# Shaping an antibody interface against a bacterial DUF1858 protein

A surface that mixes aromatic rings with charged groups poses a double chemical problem: a binder must cover the nonpolar faces while replacing the hydrogen bonds that polar groups lose when water is displaced. Here the surface belongs to a bacterial DUF1858 domain-containing protein, and the binder is an antibody Fv.

Target sequence: MTREGLIKPEMMVGDVLKEYPAVRGKVKELFGAECLQCRSNRLETILYTSWHKGLDPAQVCRELNAVLKAK

Starting Fv: VH: QVQLVQSGAEVKKPGSSVKVSCKASGGSFSNYIINWVRQAPGQGLEWMGGINPRLGIPNYAQKFQGRVTITADKSTSTAYMELSSLRSEDTAVYYCAREDVNDDYGRGAMDVWGQGTTVTVSS VL: QSVLTQPPSASGTPGQRVTISCSGSSSDIGLKDINWYQQLPGTAPKLLIYDDNKRPSGVPDRFSGSKSGTSASLAISGLQSEDEADYYCAAVGGVDSLIVFGGGIKLTVL

This is the structural model for those sequences.
Amino acid sequence: MTREGLIKPEMMVGDVLKEYPAVRGKVKELFGAECLQCRSNRLETILYTSWHKGLDPAQVCRELNAVLKAK
Amino acid sequence: QVQLVQSGAEVKKPGSSVKVSCKASGGSFSNYIINWVRQAPGQGLEWMGGINPRLGIPNYAQKFQGRVTITADKSTSTAYMELSSLRSEDTAVYYCAREDVNDDYGRGAMDVWGQGTTVTVSS
Amino acid sequence: QSVLTQPPSASGTPGQRVTISCSGSSSDIGLKDINWYQQLPGTAPKLLIYDDNKRPSGVPDRFSGSKSGTSASLAISGLQSEDEADYYCAAVGGVDSLIVFGGGIKLTVL
Repeated sequence: MTREGLIKPEMMVGDVLKEYPAVRGKVKELFGAECLQCRSNRLETILYTSWHKGLDPAQVCRELNAVLKAK
Repeated sequence: QVQLVQSGAEVKKPGSSVKVSCKASGGSFSNYIINWVRQAPGQGLEWMGGINPRLGIPNYAQKFQGRVTITADKSTSTAYMELSSLRSEDTAVYYCAREDVNDDYGRGAMDVWGQGTTVTVSS
Repeated sequence: QSVLTQPPSASGTPGQRVTISCSGSSSDIGLKDINWYQQLPGTAPKLLIYDDNKRPSGVPDRFSGSKSGTSASLAISGLQSEDEADYYCAAVGGVDSLIVFGGGIKLTVL
């Protein structure tokens, strides 16, 4: 598996935060602080959250994966 | 007060296409996801897809992928759903419904519905 | 494939408490938000419950939602004749379909 493709649009935001804590700052920037803290059992995909916020899901995934690649 | 007003009833032949409009008034269209839900006679509700007008990017149910096109025109506050290659099974009432993107807990919550558009597909 | 199952019908008498169910997998129920809709005959659906258990403004508190694991429930207390309608659950957040409806349940008030 490569770092460029690790985070995919079908993944749950909660799972991504758990598996890749390095992206927390970027998630807060893109989706807001509420996404980091509310409802531990609330599961939404990156695809849906991005789309709901008016963000391009492919671009969101590129930005999140870029954080992983920089480390 | 948000209202959704849909275009009128349509009678179509198999193999043709239909395009239903949904005009929003009384609010900020850019803050709504417009969903499309259909209901065949005597049947349940079926989500077809939706669009966030900020991006103009639709999301479709897999069942309708390839046959449905959902678009939005921010300048007229109007969303459109076009269904192609019509079959008799597509006879249904087609609803548009708004989801307010400002509610963190209201995901997929369609709180304002259009009046419905009856589409009849017959030879 | 996401599937939400509702019994086809239910009944009650005025003043009773009735519970309408919606079942599925843990990934279709437990891990998603569940909304409920009421559809009176000949009308568009109306949102009754969102985010599992929250009521929109204007929905009476005799309607309540809950869920566990593989089941979601809509409870109607103090049943009234105007509650005779079809009721749908919906799960939000799927990959193949962002919103999936249950098959609906016709509630008859005797």

All structures and effects on binding described here are computed, not measured. Residues are numbered sequentially along each chain, rather than by an antibody scheme. Each design is made from, and compared with, the best so far, called the working design.

## CDR-H2 and its neighbours

Predicted affinity with heavy-chain R54D and I57V is compromised. Beforehand, R54 only grazes target K53, while I57 rests against target W51 and hydrogen-bonds to it through the backbone. The charge reversal or the shorter side chain could be responsible, but the variant cannot be placed reliably. The starting Fv remains the working design.

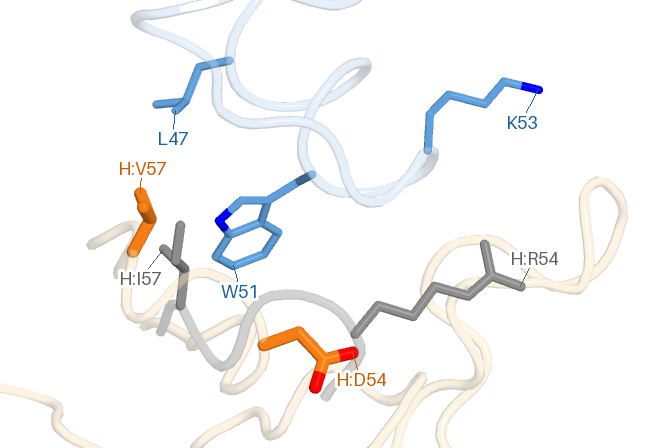
Heavy-chain I57V and R54D near target L47, W51 and K53, with old side chains gray, new ones orange and target residues blue. Throughout, dashed lines are the polar contacts of just the one model drawn; the text counts only contacts that most of the models share.

Owing to heavy-chain N52Y and I57V, the modelled complex weakens, and both edits are dropped. N52 lies against target W51 and hydrogen-bonds to its backbone. A bulky tyrosine probably cannot reproduce the small amide's geometry, although there is no dependable pose to confirm this.

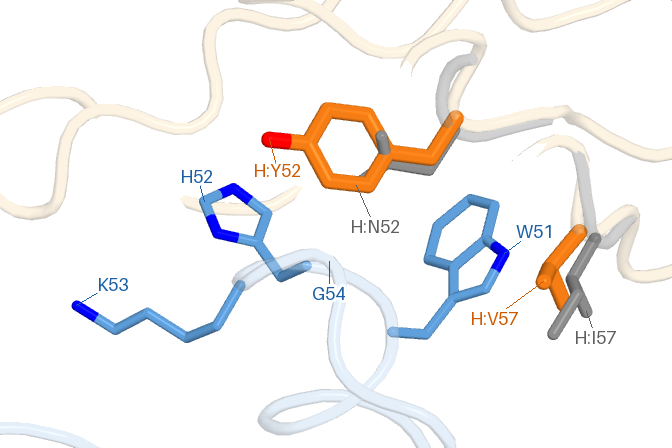
Heavy-chain N52Y and I57V, overlaid on the earlier pose, beside target W51, H52, K53 and G54.

Predicted affinity after heavy-chain N59I and V101T is improved, and this becomes the working design. Position 59 still contacts target W51, and position 101 target H52. Isoleucine plausibly suits the broad indole face and threonine the more polar imidazole, but their effects are not separated. Light-chain K32 also gains contact with target L43, while light-chain L98 leaves target W51.

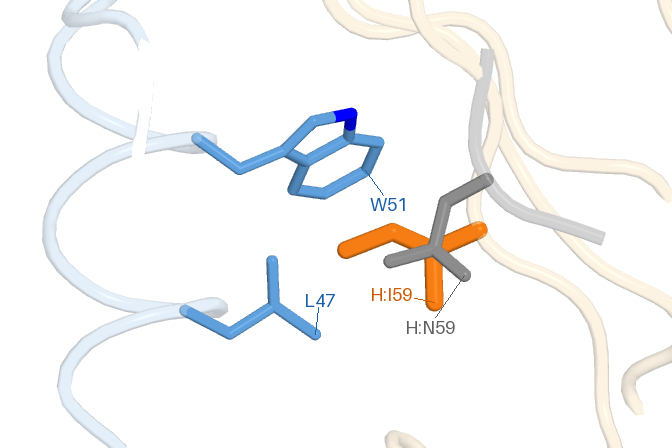
Heavy-chain N59I beside target L47 and W51.

If we introduce heavy-chain N52I, T101L and Y105N, we see looser predicted binding. I52 touches target W51 but has no amide to bond with its backbone. L101 only brushes target H52, which also loses heavy-chain I33, and N105 has no stable partner. New contacts with target G54, D56 and M12 apparently do not compensate, and the edits are discarded.

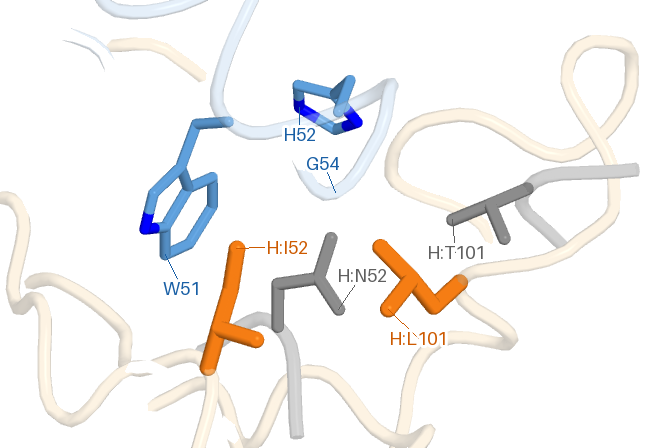
Heavy-chain N52I and T101L with target W51, H52 and G54.

Heavy-chain L55G and Y105S with light-chain G94L leave the computed hold on the target tighter, and all three are kept. Glycine gives up the leucine's packing against target W51, G54 and L55, while S105 and L94 contact little or nothing. However, heavy-chain N52 gains a hydrogen bond to the backbone of target H52, and the backbone of heavy-chain D100 bonds to that histidine as heavy-chain E99 lets go. Removing bulk may let the loops settle differently, though no edit can be credited alone.

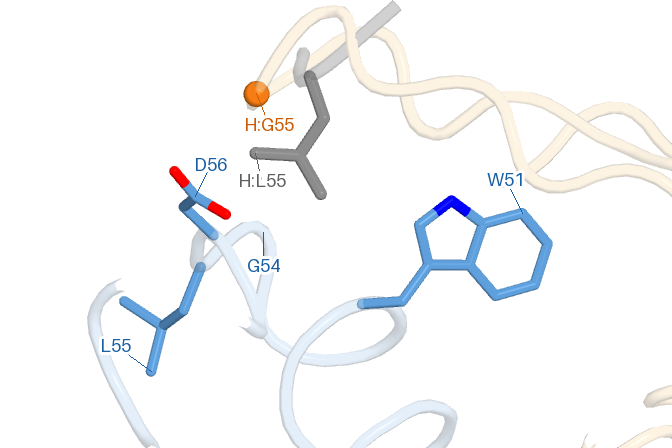
Heavy-chain L55G near target W51, G54, L55 and D56.

## CDR-H3 and the surrounding loops

With heavy-chain N52I and R107S, predicted binding goes down sharply, and neither edit is retained. In the working design, N52 bonds to the backbone of target W51 and H52. R107 forms a salt bridge with target E44, hydrogen-bonds to target N41 and leans on target H52. No reliable pose emerges, plausibly because two polar anchors disappear together.

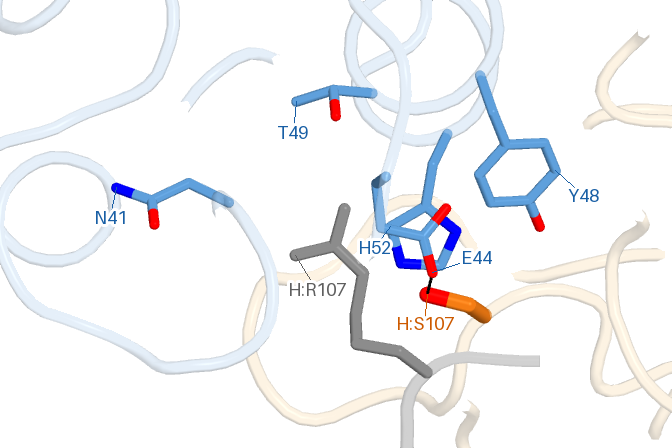
Heavy-chain R107S with target N41, E44, Y48 and H52.

Light-chain S27G and L94F put the design in a lower predicted affinity class and are set aside. S27 originally skims target L43, and L94 target M12 and T45; neither replacement holds a contact. Light-chain D33 now approaches target E44, so repulsion between carboxylates may contribute.

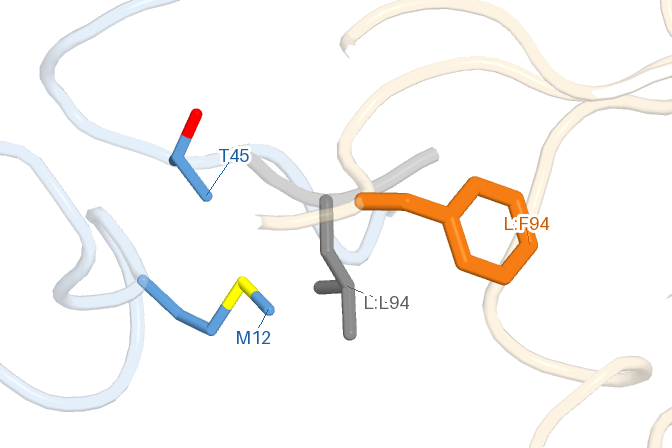
Light-chain L94F near target M12 and T45.

Owing to heavy-chain R107H with light-chain G93A and L98W, the complex is predicted to weaken, so the working design stands. H107 exchanges arginine's contacts, including the salt bridge, for a hydrogen bond to target E44 and packing against target E44 and Y48. A93 loses a marginal contact with target T45, while W98 meets the same target residues as leucine: L47, Y48 and W51. These contacts do not identify the cause.

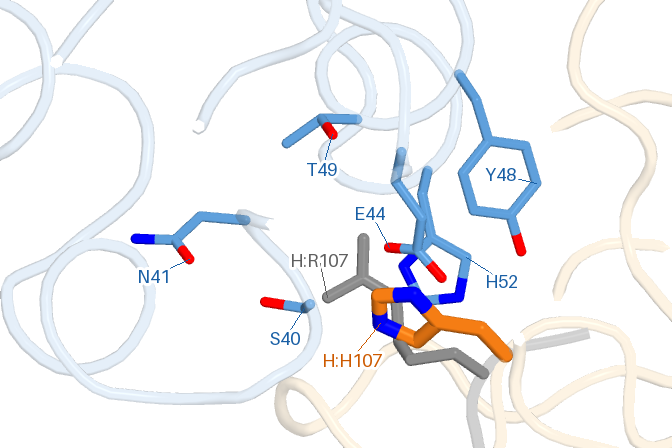
Heavy-chain R107H among target S40, N41, E44, Y48 and H52.

Computed affinity after heavy-chain R54G and light-chain V92P is reduced, and the pair is rejected. R54 has only glancing contacts to lose, whereas V92 sits against target Y48 and proline does not. Uncovering that ring may be costly, as may the lost hydrogen bond from light-chain K32 to the backbone of target L43.

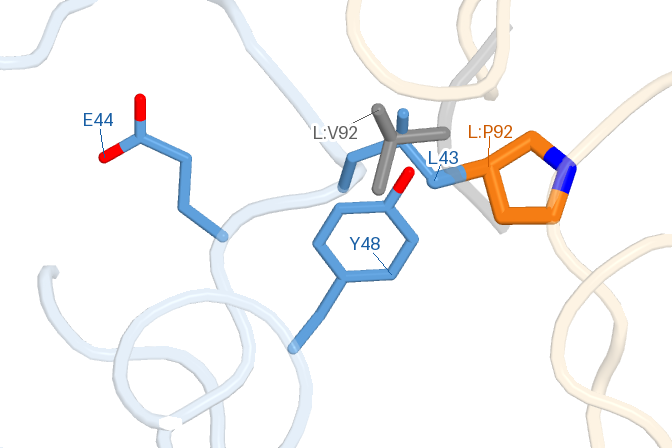
Light-chain V92P beside target L43, E44 and Y48.

Introducing heavy-chain I59N and E99H gives looser modelled binding, so neither is carried forward. Asparagine still touches target W51 but offers less nonpolar surface. H99 loses glutamate's hydrogen bond to target Y48, and the bond from heavy-chain D100 to target H52 also goes. A carboxylate is probably the better partner for this tyrosine.

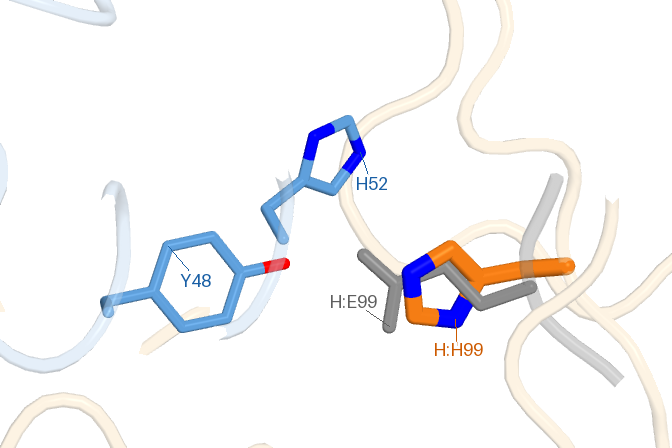
Heavy-chain E99H with target Y48 and H52.

Heavy-chain I33A and T101Q leave the predicted hold much looser and are abandoned. I33, in CDR-H1, spans target W51 and H52, whereas alanine reaches only the tryptophan. Q101 keeps contact with target H52, but heavy-chain I57 no longer packs against target W51. Thinner cover over the two rings is a likely explanation.

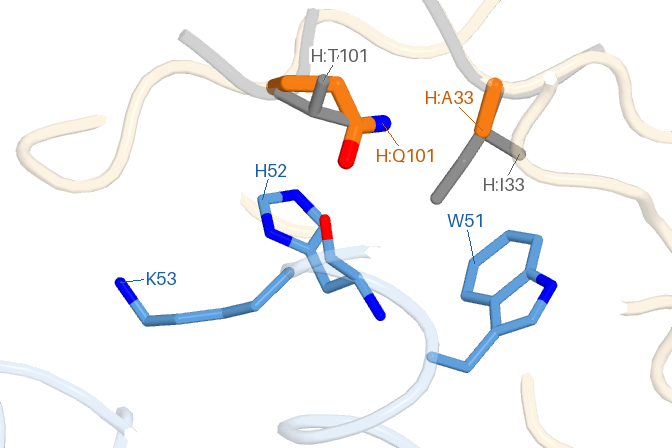
Heavy-chain T101Q and I33A around target W51, H52 and K53.

If heavy-chain E99D is made with light-chain K32V and V95M, expected binding falls steeply, and the working design is unchanged. D99 preserves the hydrogen bond to target Y48, which directs suspicion toward the light chain. There, V32 loses lysine's bond to the backbone of target L43, and M95 loses valine's packing against target E10 and L47.

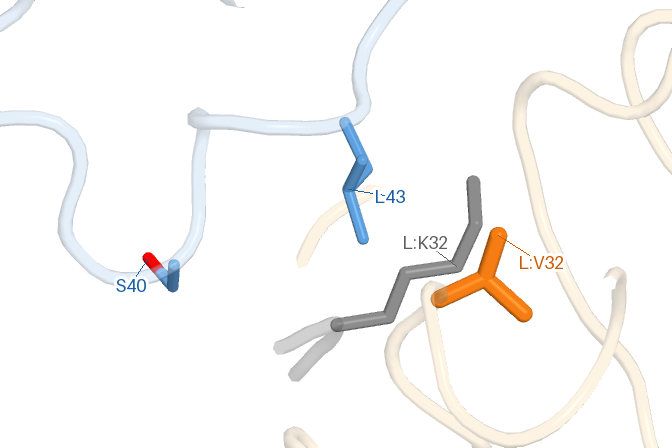
Light-chain K32V near target S40 and L43.

Predicted affinity for heavy-chain T101V with light-chain L31I is compromised, and both are dropped. Each position keeps its partner, target H52 and L43 respectively. However, light-chain K32 disengages from target L43, and light-chain L98 from target Y48. Even edits that conserve size can apparently disturb their neighbours.

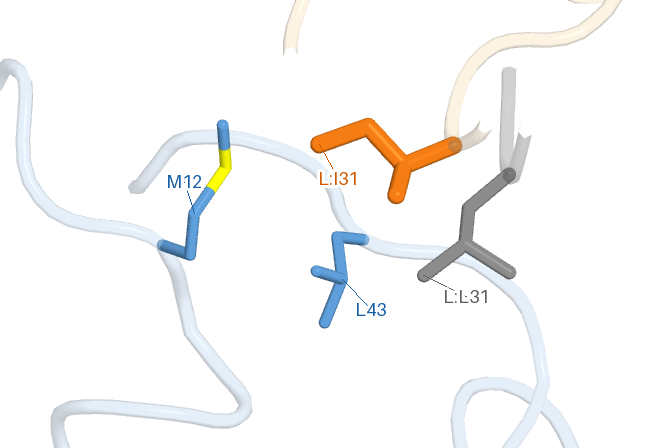
Light-chain L31I near target M12 and L43, with the old binder overlaid on the new pose.

## Contacts along the target from E44 to G54

Owing to heavy-chain R107H and light-chain S27F, the modelled complex strengthens, and both edits enter the working design. H107 again trades the salt bridge for a hydrogen bond to target E44 and packing against target E44 and Y48. F27 has no persistent contact. An imidazole may suit this adjoining acid and aromatic ring, which would implicate its companions in the earlier loss, but R107H is not tested alone.

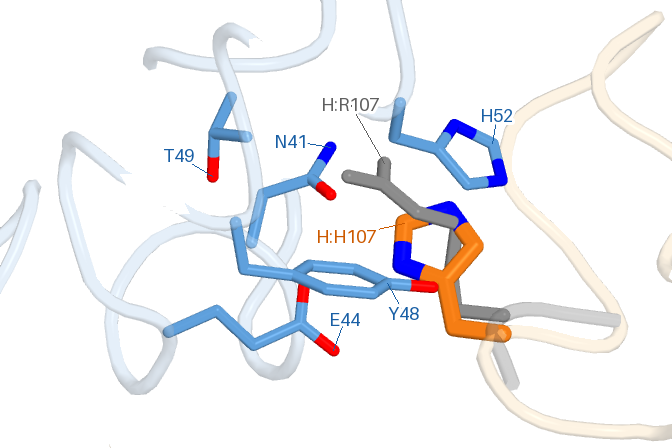
Heavy-chain R107H with target N41, E44, Y48 and H52.

Predicted affinity after heavy-chain I51R with light-chain V92R and V95H is greatly reduced, so none is kept. R92 retains valine's partners and adds a salt bridge to target E44. Yet H95 loses target E10 and L47, and heavy-chain I57 loses its packing against target W51. Heavy-chain position 51 scarcely reaches the target in either form, so arginine there may instead disturb the support of CDR-H2.

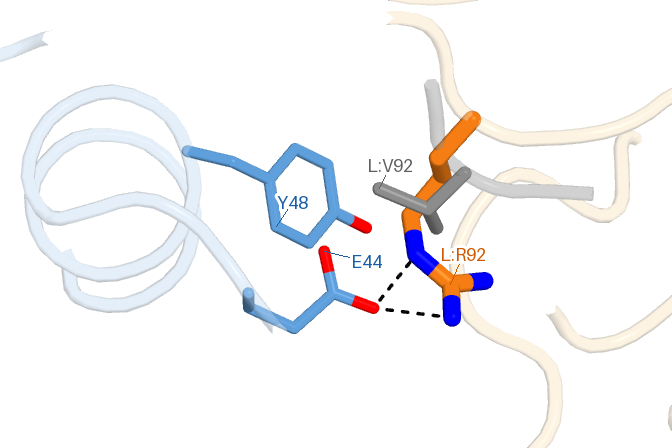
Light-chain V92R beside target E44 and Y48.

If we introduce heavy-chain N52Q, R54K and H107R, computed binding is far looser, and the edits are discarded. Q52 keeps the bond to the backbone of target H52 but loses that to target W51, suggesting that an extra methylene misplaces the amide. K54 stays peripheral. R107 recovers its salt bridge with target E44 but gives up packing against target Y48.

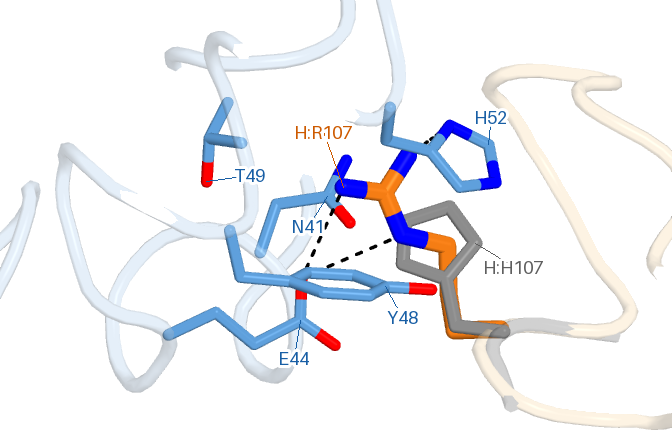
Heavy-chain H107R among target N41, E44, Y48 and H52.

Heavy-chain N52Y and R54W with light-chain V92M leave the predicted hold far looser, and the working design stands. The edits remove the amide that bonds to the backbone of target W51 and H52, and lengthen the side chain facing target E44 and Y48. Crowding is plausible, but the new contacts cannot be modelled with confidence.

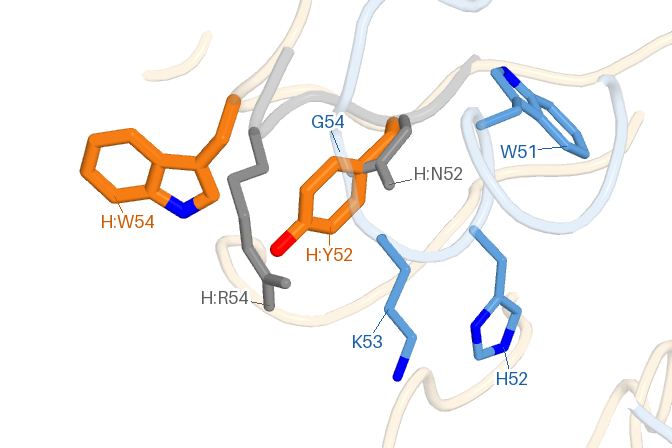
Heavy-chain N52Y and R54W, overlaid on the earlier pose, beside target W51, H52, K53 and G54.

With light-chain F27S and V92P, predicted binding goes down, and neither edit is adopted. Position 27 has no stable target partner in either form. P92 loses target Y48 and only grazes target E44, again suggesting that valine's packing matters, even though heavy-chain H107 gains contact with target H52.

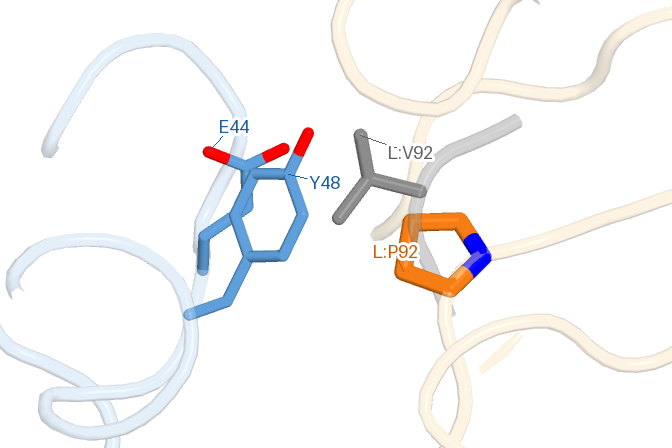
Light-chain V92P with target E44 and Y48.

## The assembled interface

The best design overall carries heavy-chain L55G, N59I, V101T, Y105S and R107H with light-chain S27F and G94L. It is predicted to bind far better than the starting Fv, with moderate confidence in the modelled interface.

Final Fv: VH: QVQLVQSGAEVKKPGSSVKVSCKASGGSFSNYIINWVRQAPGQGLEWMGGINPRGGIPIYAQKFQGRVTITADKSTSTAYMELSSLRSEDTAVYYCAREDTNDDSGHGAMDVWGQGTTVTVSS VL: QSVLTQPPSASGTPGQRVTISCSGSSFDIGLKDINWYQQLPGTAPKLLIYDDNKRPSGVPDRFSGSKSGTSASLAISGLQSEDEADYYCAAVGLVDSLIVFGGGIKLTVL

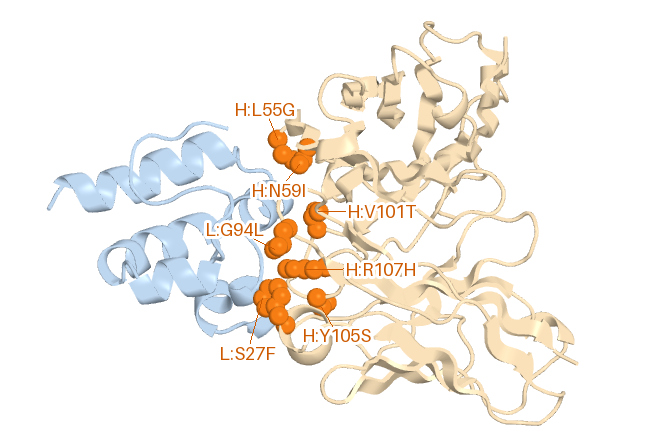
The final complex, with the target pale blue, the binder pale orange and side chains that differ from the start as orange spheres.

Because the edits come in groups, preferences at single positions remain inferences. Around target W51 and H52, the predictions favor branched nonpolar cover from heavy-chain I33, I57 and I59, a compact threonine at heavy-chain 101, and the short amide of heavy-chain N52 bonding to the target backbone. Heavy-chain 55 can do without a side chain.

Around target E44 and Y48, they favor a carboxylate at heavy-chain 99, histidine at heavy-chain 107 and valine at light-chain 92. Light-chain L31 covers target L43, while light-chain V95 and L98 extend the aliphatic surface over target L47.

The predictions argue against replacing heavy-chain N52, trimming heavy-chain I33, putting proline at light-chain 92, or enlarging light-chain V92, V95 and L98. Above all, they favor closely fitted packing and hydrogen bonds around target Y48, W51 and H52, for which an added salt bridge appears to be no substitute.